The target is 2'-5' RNA ligase from Hymenobacteraceae.

Target sequence: MVAIVSLLDAQYSDKVNELIFSLEREFGLKGVQMTPYPHLTWLTVNDGSLHKLKATLGQAAGICCKFTIATTGLGVFPGEKPVLYIPVIRTVTVNDFHGQLHKAVGKVCQEIGPYYHPEVWMPHLSLALGDTTPEVVSKAILFLNRETYNWKTELDNITLLTKHDDLFLKDGVFPLVGDEVEDTIKLSSR

Starting minibinder sequence: SPPYGFESSGFRGKGGGSAGGNSEEDKEYRALENRVLKAQWAFLRSDGDPSTRKKLEALAEEQREKAKKSKSGYAKMYLDKYEYIKKLIKAFQ

Computed backbone of the complex, before any changes:
């Protein structure tokens, strides 16, 4: 399995890391650091050629402009090991970029993670996962409930993360270097 | 159900509160941990630059030494962080 993400800029990577590190310090929560870069996941891929995938991502990044995302609040995906996160708002721009990327990647692989389908995808910045319990997440929410997390930040990359010894690390960084001719529309070539 | 961490299967750690040490030991742990976490991020942001690598290695060794000397639950916390940092540095070699 590999992950197709955007890394946050330096300012917002620092802000997310300060939250993640505060949760480690206060609650011993470290699971999220298996992916040590603060990020937004667009999709995961379980099959396919890494070479073809990198070529597809490079082509997509080459024709897409940088764009702004907006966040708000805190969220939880429930379960025995809940995920604590900052929600990312599904603006038209975010939806269009995600949909075009999902379509383009689907042409070179057959198993995109089903939770990243445009109809069900819930964009988020993870703060804690993997080593959580319902009780610890409840305490973490109370601890973090001092800000709104209403952020706006620019995304300027598509980044491929691959697994190395239980860590997801960068294996290709593709800057969004398209001009402002048209936003993310032209990922749909056949 | 939605899996919103793309690699959560097979993770077996438990999150927890303090390691049962006293207030002074807790402050000492947190102070070193803050320094380690800052060095960890500088290493990652620089893609494993040699100068950030050296700083991170030195702080990781400090954690290992603290683990050897601790007689509380902080020993395990120091050691766990040391092992994570070793894994991280190895990934960039």
């Amino acid at each position: 399995m590999v992950a197709i993400v955007s890394l946050l800029d330096a300012q917002y990577s620092d802000k997310v890391n300060e939250l993640i590190f505060s949760l480690e310090r206060e609650f011993g929560l470290k699971g999220v650091q298996m992916t040590p870069y603060p990020h937004l996941t667009w999709l995961t891929v379980n099959d396919g050629s890494l070479h073809k995938l990198k070529a597809t991502l490079g082509q997509a990044a080459g024709i897409c402009c940088k764009f702004t995302i907006a966040t708000t609040g805190l969220g939880v995906f429930p379960g025995e090991k809940p995920v604590l996160y900052i929600p990312v708002i599904r603006t038209v721009t975010v939806n269009d970029f995600h949909g075009q990327l999902h379509k383009a990647v689907g042409k070179v692989c057959q198993e995109i993670g089903p939770y990243y389908h445009p109809e069900v995808w819930m964009p988020h910045l993870s703060l804690a996962l993997g080593d959580t319990t319902p009780e610890v997440v409840s305490k973490a929410i109370l601890f973090l409930n001092r800000e709104t997390y209403n952020w706006k930040t620019e995304l300027d990359n598509i980044t491929l993360l691959t697994k190395h010894d239980d860590l997801f690390l960068k294996d290709g960084v593709f800057p969004l270097v398209g001009d402002e001719v048209e936003d993310t529309i032209k990922l749909s070539s056949r | 159900s939605p899996p919103y961490g793309f690699e959560s299967s097979g993770f077996r750690g438990k999150g927890g509160g303090s390691a049962g040490g006293n207030s002074e030991e807790d402050k000492e742990y947190r102070a070193l941990e803050n320094r380690v976490l800052k060095a960890q991020w500088a290493f990652l942001r620089s893609d494993g630059d040699p100068s950030t690598r050296k700083k991170l290695e030195a702080l990781a060794e400090e954690q290992r030494e603290k683990a050897k000397k601790s007689k509380s639950g902080y020993a395990k916390m120091y050691l766990d962080k040391y092992e994570y940092i070793k894994k991280l540095i190895k990934a960039f070699q």

The structures and changes in binding described here all come from computation, not experiment.

The first variant, L88F, is a far poorer predicted binder than the starting sequence. L88 sits in helix 3 of the binder, where it just grazes the target's P36 and L167. With phenylalanine there, the complex cannot be modelled with confidence, so there are no new contacts to inspect. One possibility is that the space fits a leucine but not a rigid ring. The starting design remains the parent sequence, on which variants are built until one improves on it.

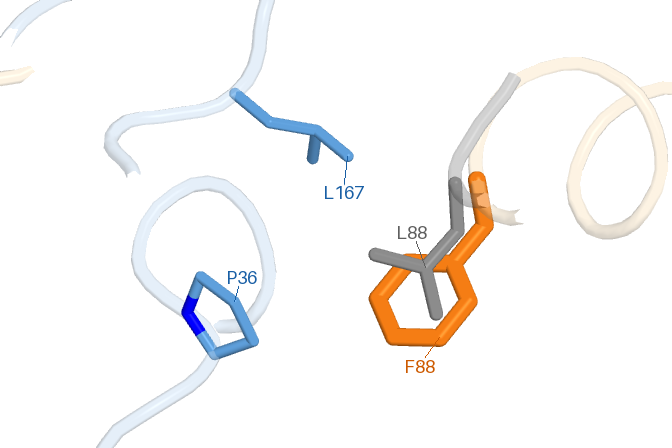
L88F, with the old side chain in gray, the new one in orange and the target's P36 and L167 in blue. In every panel, a dashed line is a polar contact in that particular model; the text follows the consensus of the predictions, so the two can differ.

L37M+L44Y, a pair of mutations in helix 1, also gives a much poorer predicted binder. Methionine keeps L37's contact with the target's F21 and reaches its E24 as well. L44 lies against the target's P36 and Y37, whereas tyrosine holds on to P36 alone. Elsewhere, the binder's Y4 leaves the target's H124, and the binder's K81 loses a hydrogen bond to the target's Q33. The pair may disturb how the helix sits, but this variant cannot tell us which mutation is responsible.

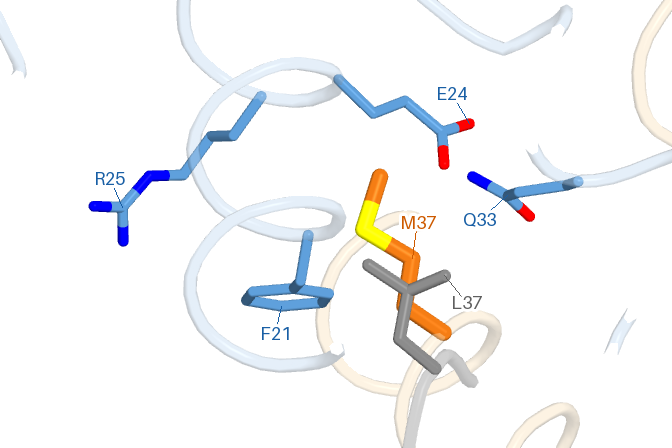
L37M, shown with the target's F21, E24, R25 and Q33.

F6L, in the binder's N-terminal loop, is about as good a predicted binder as the parent sequence. F6 nestles among the target's M1, A3, T41, T44 and F168, while the smaller leucine touches A3, T35 and F168. Nearby, the binder's Y4 trades a hydrogen bond with the target's H124 for one with the backbone of M122. Either hydrophobic side chain seems to serve, and F6 stays.

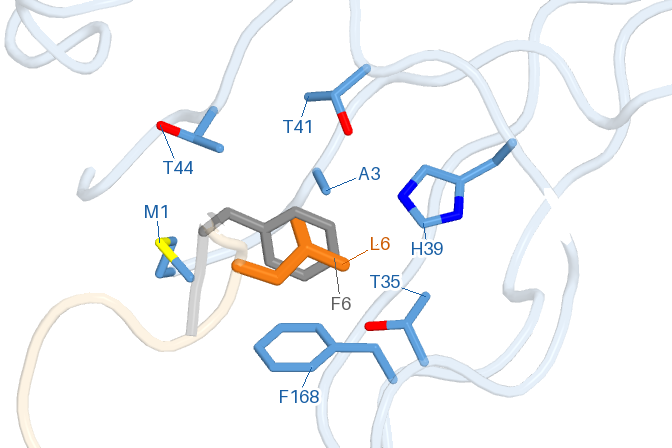
F6L among the target's M1, A3, T35, H39, T41, T44 and F168.

Further along that loop, F11N makes neither a better nor a poorer predicted binder. The phenylalanine ring rests on the target's G31, M34, G130 and D131, but asparagine only brushes the target's K81, G130 and D131. The binder shifts, and its Y4 and E7 lose contact with the target's H124 and M34, respectively. That these contacts can go at no clear cost suggests they contribute little. The mutation is not carried forward.

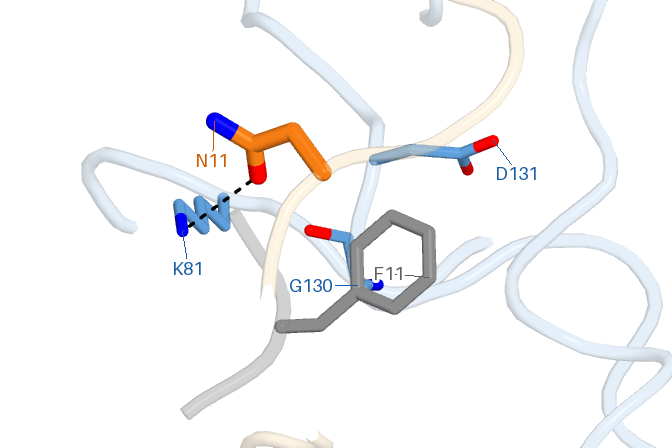
F11N near the target's K81, G130 and D131, with the old binder superimposed on the new pose.

L37G+K81I changes helices 1 and 3 together, and the result is a far poorer predicted binder. Glycine has no side chain to replace L37's packing against the target's F21. Isoleucine makes no lasting contact, where K81 has a salt bridge to the target's E24 and a hydrogen bond to its Q33. The binder moves, and its R30 loses a salt bridge to the target's E26. Glycine also tends to destabilize helices, so there are several plausible causes that this pair cannot separate.

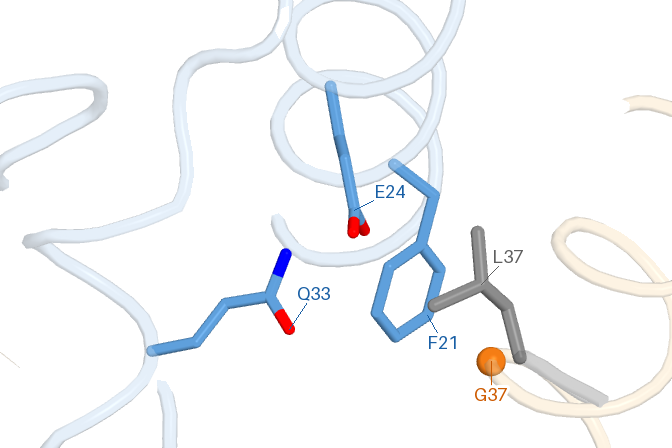
L37G, shown with the target's F21, E24 and Q33.

Back in helix 3, L88E is a much poorer predicted binder than the parent sequence. As with L88F, no reliable model of the complex emerges. An aromatic ring and a negative charge both do badly here, so bulk alone is an unlikely explanation. Although L88 touches the target's P36 and L167 only lightly, its shape and hydrophobicity may both matter, either to the interface or to the binder's own fold.

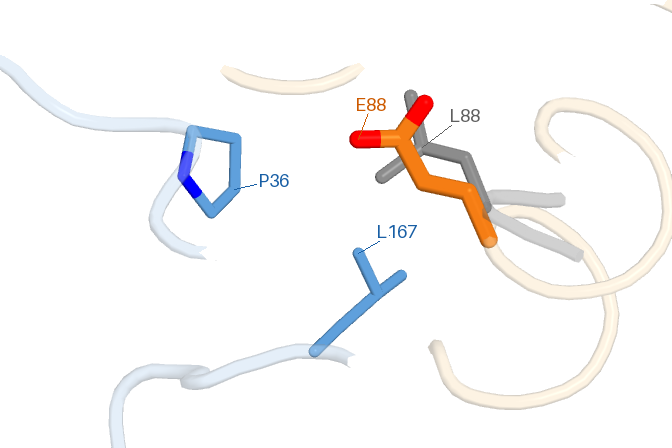
L88E beside the target's P36 and L167.

With F11Y in the N-terminal loop, the design is a better predicted binder. Tyrosine keeps the ring's contacts with the target's G31, M34, G130 and D131, and adds a hydrogen bond to D131. A hydroxyl group is a natural partner for aspartate, so the gain may come from adding a polar interaction without giving up any packing. This variant becomes the parent sequence.

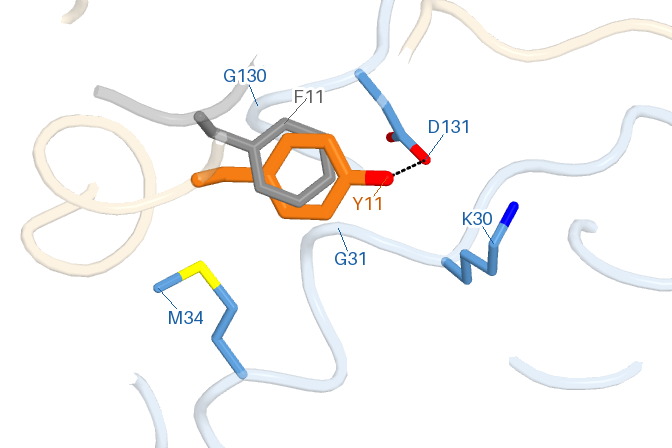
F11Y among the target's K30, G31, M34, G130 and D131.

L44F, in helix 1, yields a far poorer predicted binder than this new parent. Leucine touches both P36 and Y37 of the target, and phenylalanine keeps only P36. The binder settles differently, with its L37 reaching the target's R25 and its A91 the target's L167, while its Y4 loses hydrogen bonds and packing. Tyrosine at position 44 loses the same Y37 contact, which suggests that aromatic rings fit this spot poorly. L44 stays.

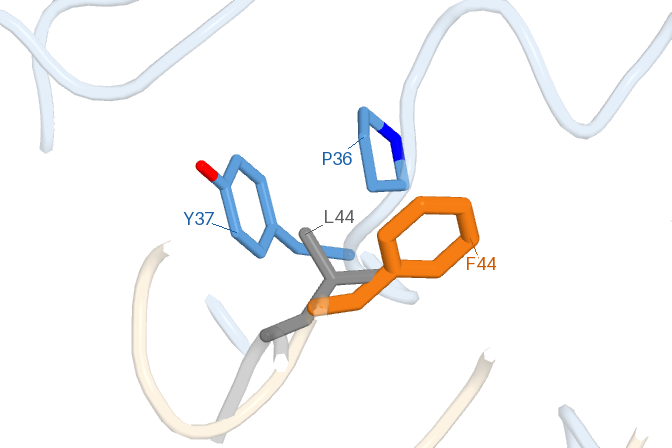
L44F next to the target's P36 and Y37.

The double variant S18E+F92M is a better predicted binder. In the loop, S18 skims the target's E26 and F27, and glutamate finds no regular partner. At the end of helix 3, methionine lies against the target's L169, as F92 does. Other contacts rearrange: the binder's Y29 and R30 gain packing with the target's R25, and the binder's E33 no longer sits close to the like-charged E24 of the target, though the binder's G17 and Q40 lose hydrogen bonds. Reduced repulsion may help, but neither mutation can take the credit alone. Both join F11Y in the parent sequence.

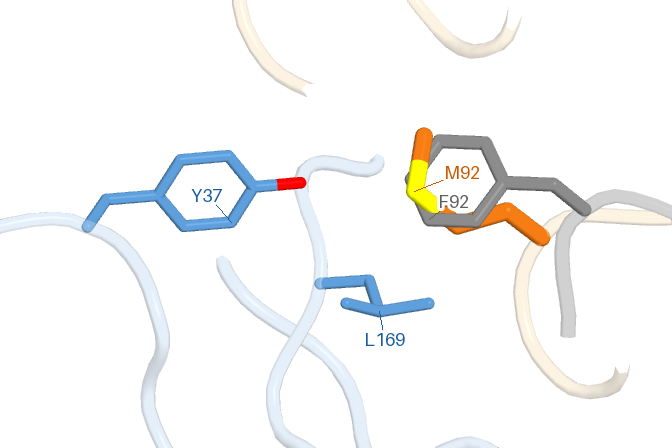
F92M, shown with the target's Y37 and L169.

K14S, another loop mutation, makes a poorer predicted binder. K14 has no consistent contact with the target, and serine comes only just within reach of the target's K30 and D131. The loop gains some packing elsewhere, but the binder's E33 loses its salt bridge to the target's R25. That distant loss may matter, since the contacts at position 14 do not explain the result. The lysine is kept.

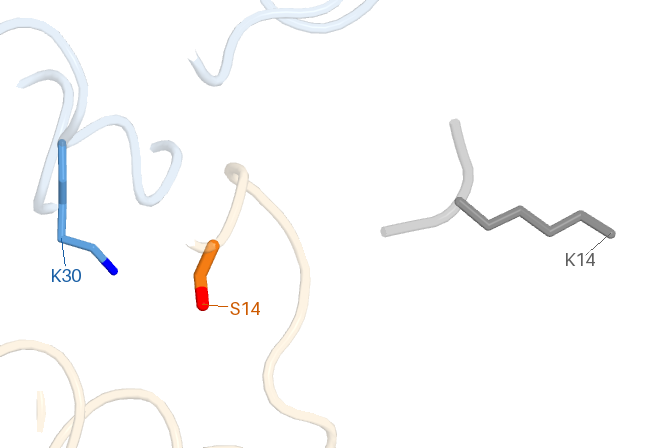
K14S near the target's K30, with the old binder overlaid on the new pose.

Y29Q, in helix 1, is a predicted binder on a par with the parent sequence. The pose changes, but glutamine leans on the target's R25 just as tyrosine does. This contact apparently does not require an aromatic ring. With nothing clearly gained, the parent keeps Y29.

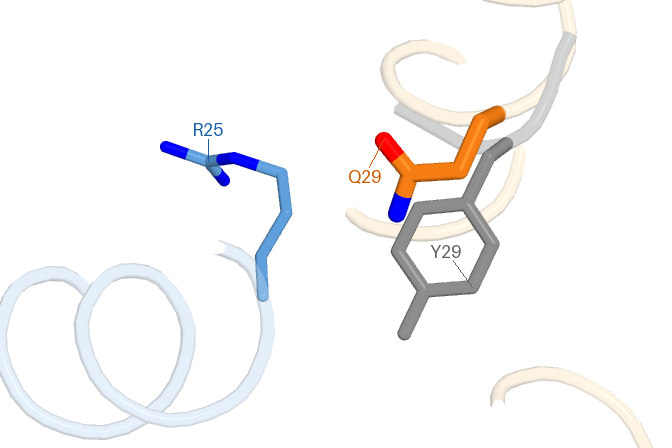
Y29Q against the target's R25.

One position along, the charge reversal R30E produces a poorer predicted binder. R30 forms a salt bridge with the target's E26 while lying against the like-charged R25 next to it. Glutamate turns that apparent repulsion into a salt bridge with R25, but gives up the one with E26. The binder's E33 also ends up near the target's E24, although the binder's R45 gains a salt bridge to the target's D14. With E24 and E26 flanking R25, this stretch of the target is acidic overall and probably suits a positive partner better. R30 stays.

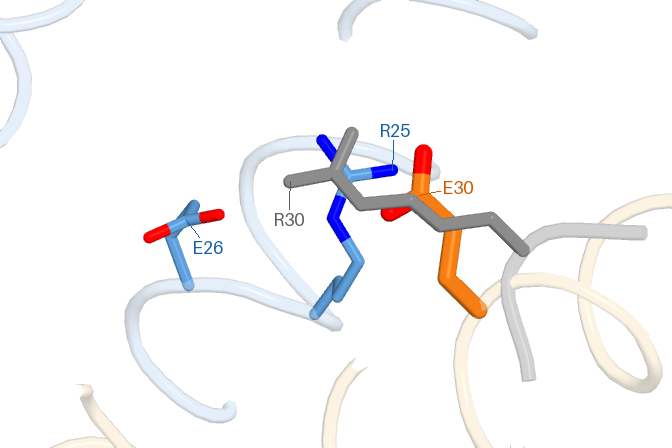
R30E facing the target's R25 and E26.

Y11F restores the original loop residue and is a poorer predicted binder than the parent sequence. The contacts at this position do not account for that: in the current parent, Y11 has no persistent contact with the target, whereas phenylalanine rests on the target's G31, M34, G130 and D131. Farther away, the binder's E33 again loses its salt bridge to the target's R25 and approaches E24. Tyrosine is thus favored in two backgrounds and is retained, but its earlier hydrogen bond to D131 is unlikely to be the whole reason.

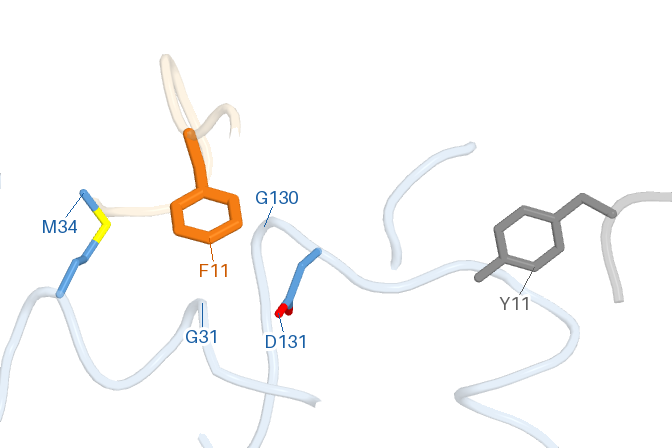
Y11F with the target's G31, M34, G130 and D131, the old binder superimposed on the new pose.

In helix 3, K87M gives a poorer predicted binder. K87 lies along the target's D166 and L167, and methionine keeps L167 but exchanges D166 for the target's M34. The binder repositions, so that its W41 gains contact with the target's N17 and F21 while its L37 loses the target's N17 and E18. A positive charge may be useful beside the target's acidic D165 and D166, and K87 does form a salt bridge with D166 in the starting design. The parent sequence is unchanged.

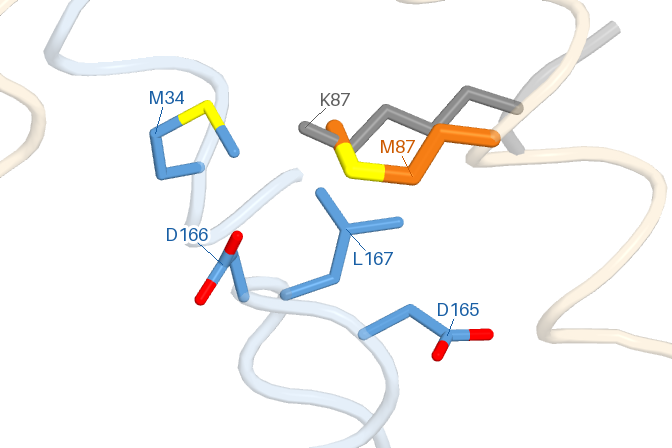
K87M alongside the target's M34, D165, D166 and L167.

W41S, in helix 1, is a far better predicted binder. Tryptophan presses against the target's S13, Y37 and P38, and serine replaces that packing with a hydrogen bond to the target's D14. The binder shifts, bringing its L37 onto D14 too, while its K81 leaves the target's F21. A reasonable inference is that the bulky ring keeps the helix from seating well, and that a small hydroxyl side chain better suits this polar patch. W41S is carried into the parent sequence.

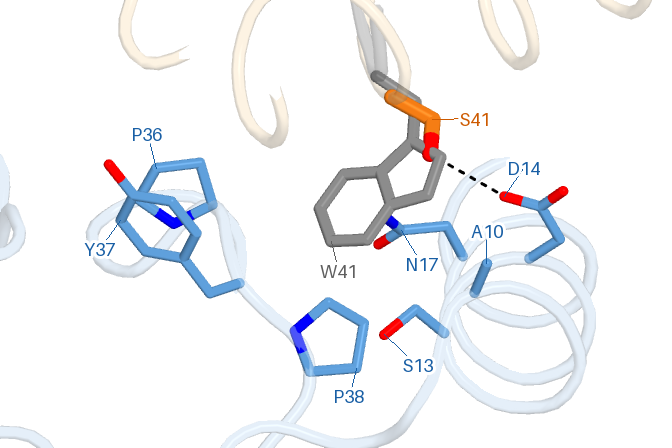
W41S amid the target's A10, S13, D14, N17, P36, Y37 and P38.

The loop mutation R12Y leaves the design much the same as a predicted binder. R12 has no stable partner on the target, and tyrosine makes only glancing contact with the target's R146. Neither side chain appears to add much to the interface, and R12 remains.

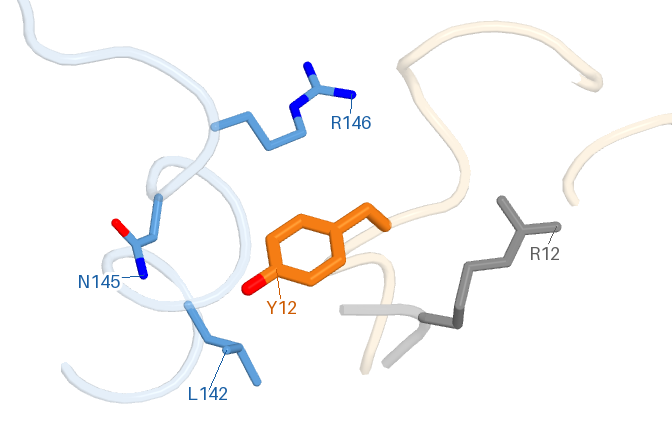
R12Y near the target's L142, N145 and R146.

R45Y+K81N is a poorer predicted binder than the parent sequence. In helix 1, R45 touches only the target's A10, while tyrosine lies against the target's S13 and Y37 and forms hydrogen bonds with S13 and the backbone of L8. In helix 3, however, the short, neutral asparagine hardly reaches the target's E24, so K81's salt bridge is gone. The pose shifts as well. Losing that bridge may outweigh the new contacts, but neither mutation is tested alone, and neither is kept.

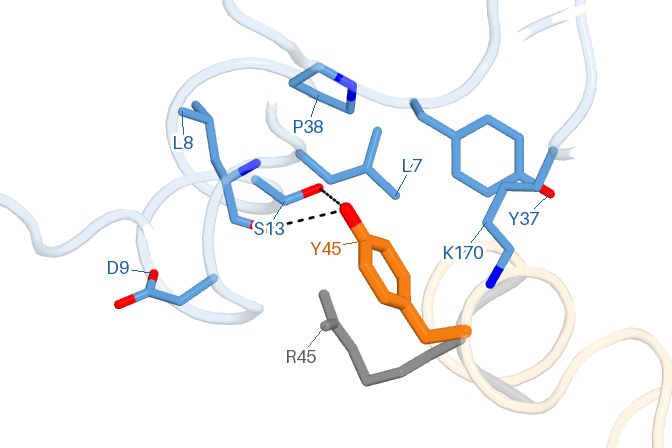
R45Y with the target's L7, L8, D9, S13, Y37, P38 and K170.

The best design in the series carries F11Y+S18E+W41S+F92M. It is a far better predicted binder than the starting sequence, and its interface is modelled with confidence.

Final sequence: SPPYGFESSGYRGKGGGEAGGNSEEDKEYRALENRVLKAQSAFLRSDGDPSTRKKLEALAEEQREKAKKSKSGYAKMYLDKYEYIKKLIKAMQ

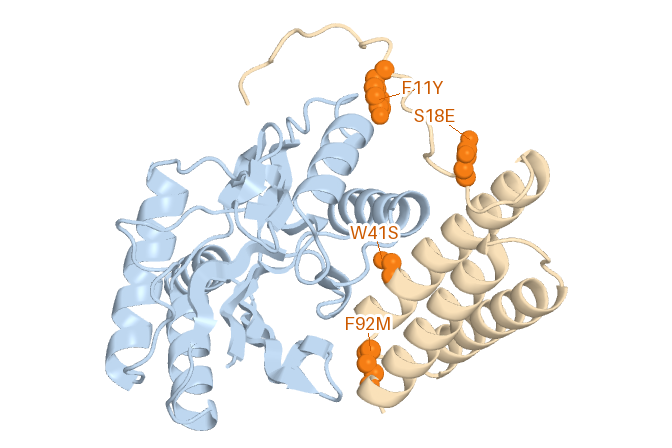
The whole final complex, with the target in pale blue, the binder in pale orange and the side chains that differ from the start as orange spheres.

Against this target, the predictions favor an interface carried by helices 1 and 3, with leucines providing much of the packing. The binder's L37 covers the target's D14, N17, E18 and F21, L44 meets the target's P36 and Y37, and L88 meets P36 and L167. At binder position 41, a small serine that can hydrogen bond to the target's D14 is strongly preferred to tryptophan. Helix 3 adds Y84, which hydrogen bonds to the backbone of the target's Q33, and M92, which rests on the target's L169.

Around these residues, the predictions favor complementary charges. The binder's R30, E33, D47, D80 and K81 pair with the target's E26, R25, K170, K30 and E24, respectively, and lysine does better than methionine at binder position 87. The N-terminal loop makes no steady contact in the final model and tolerates the changes tried at positions 6 and 12, yet Y11 and K14 are both worth keeping.

The changes to avoid in the binder are an aromatic ring at position 44, phenylalanine or glutamate at 88, and a negative charge at 30. Replacing L37 or K81 also looks risky for predicted binding, although that evidence comes only from paired mutations.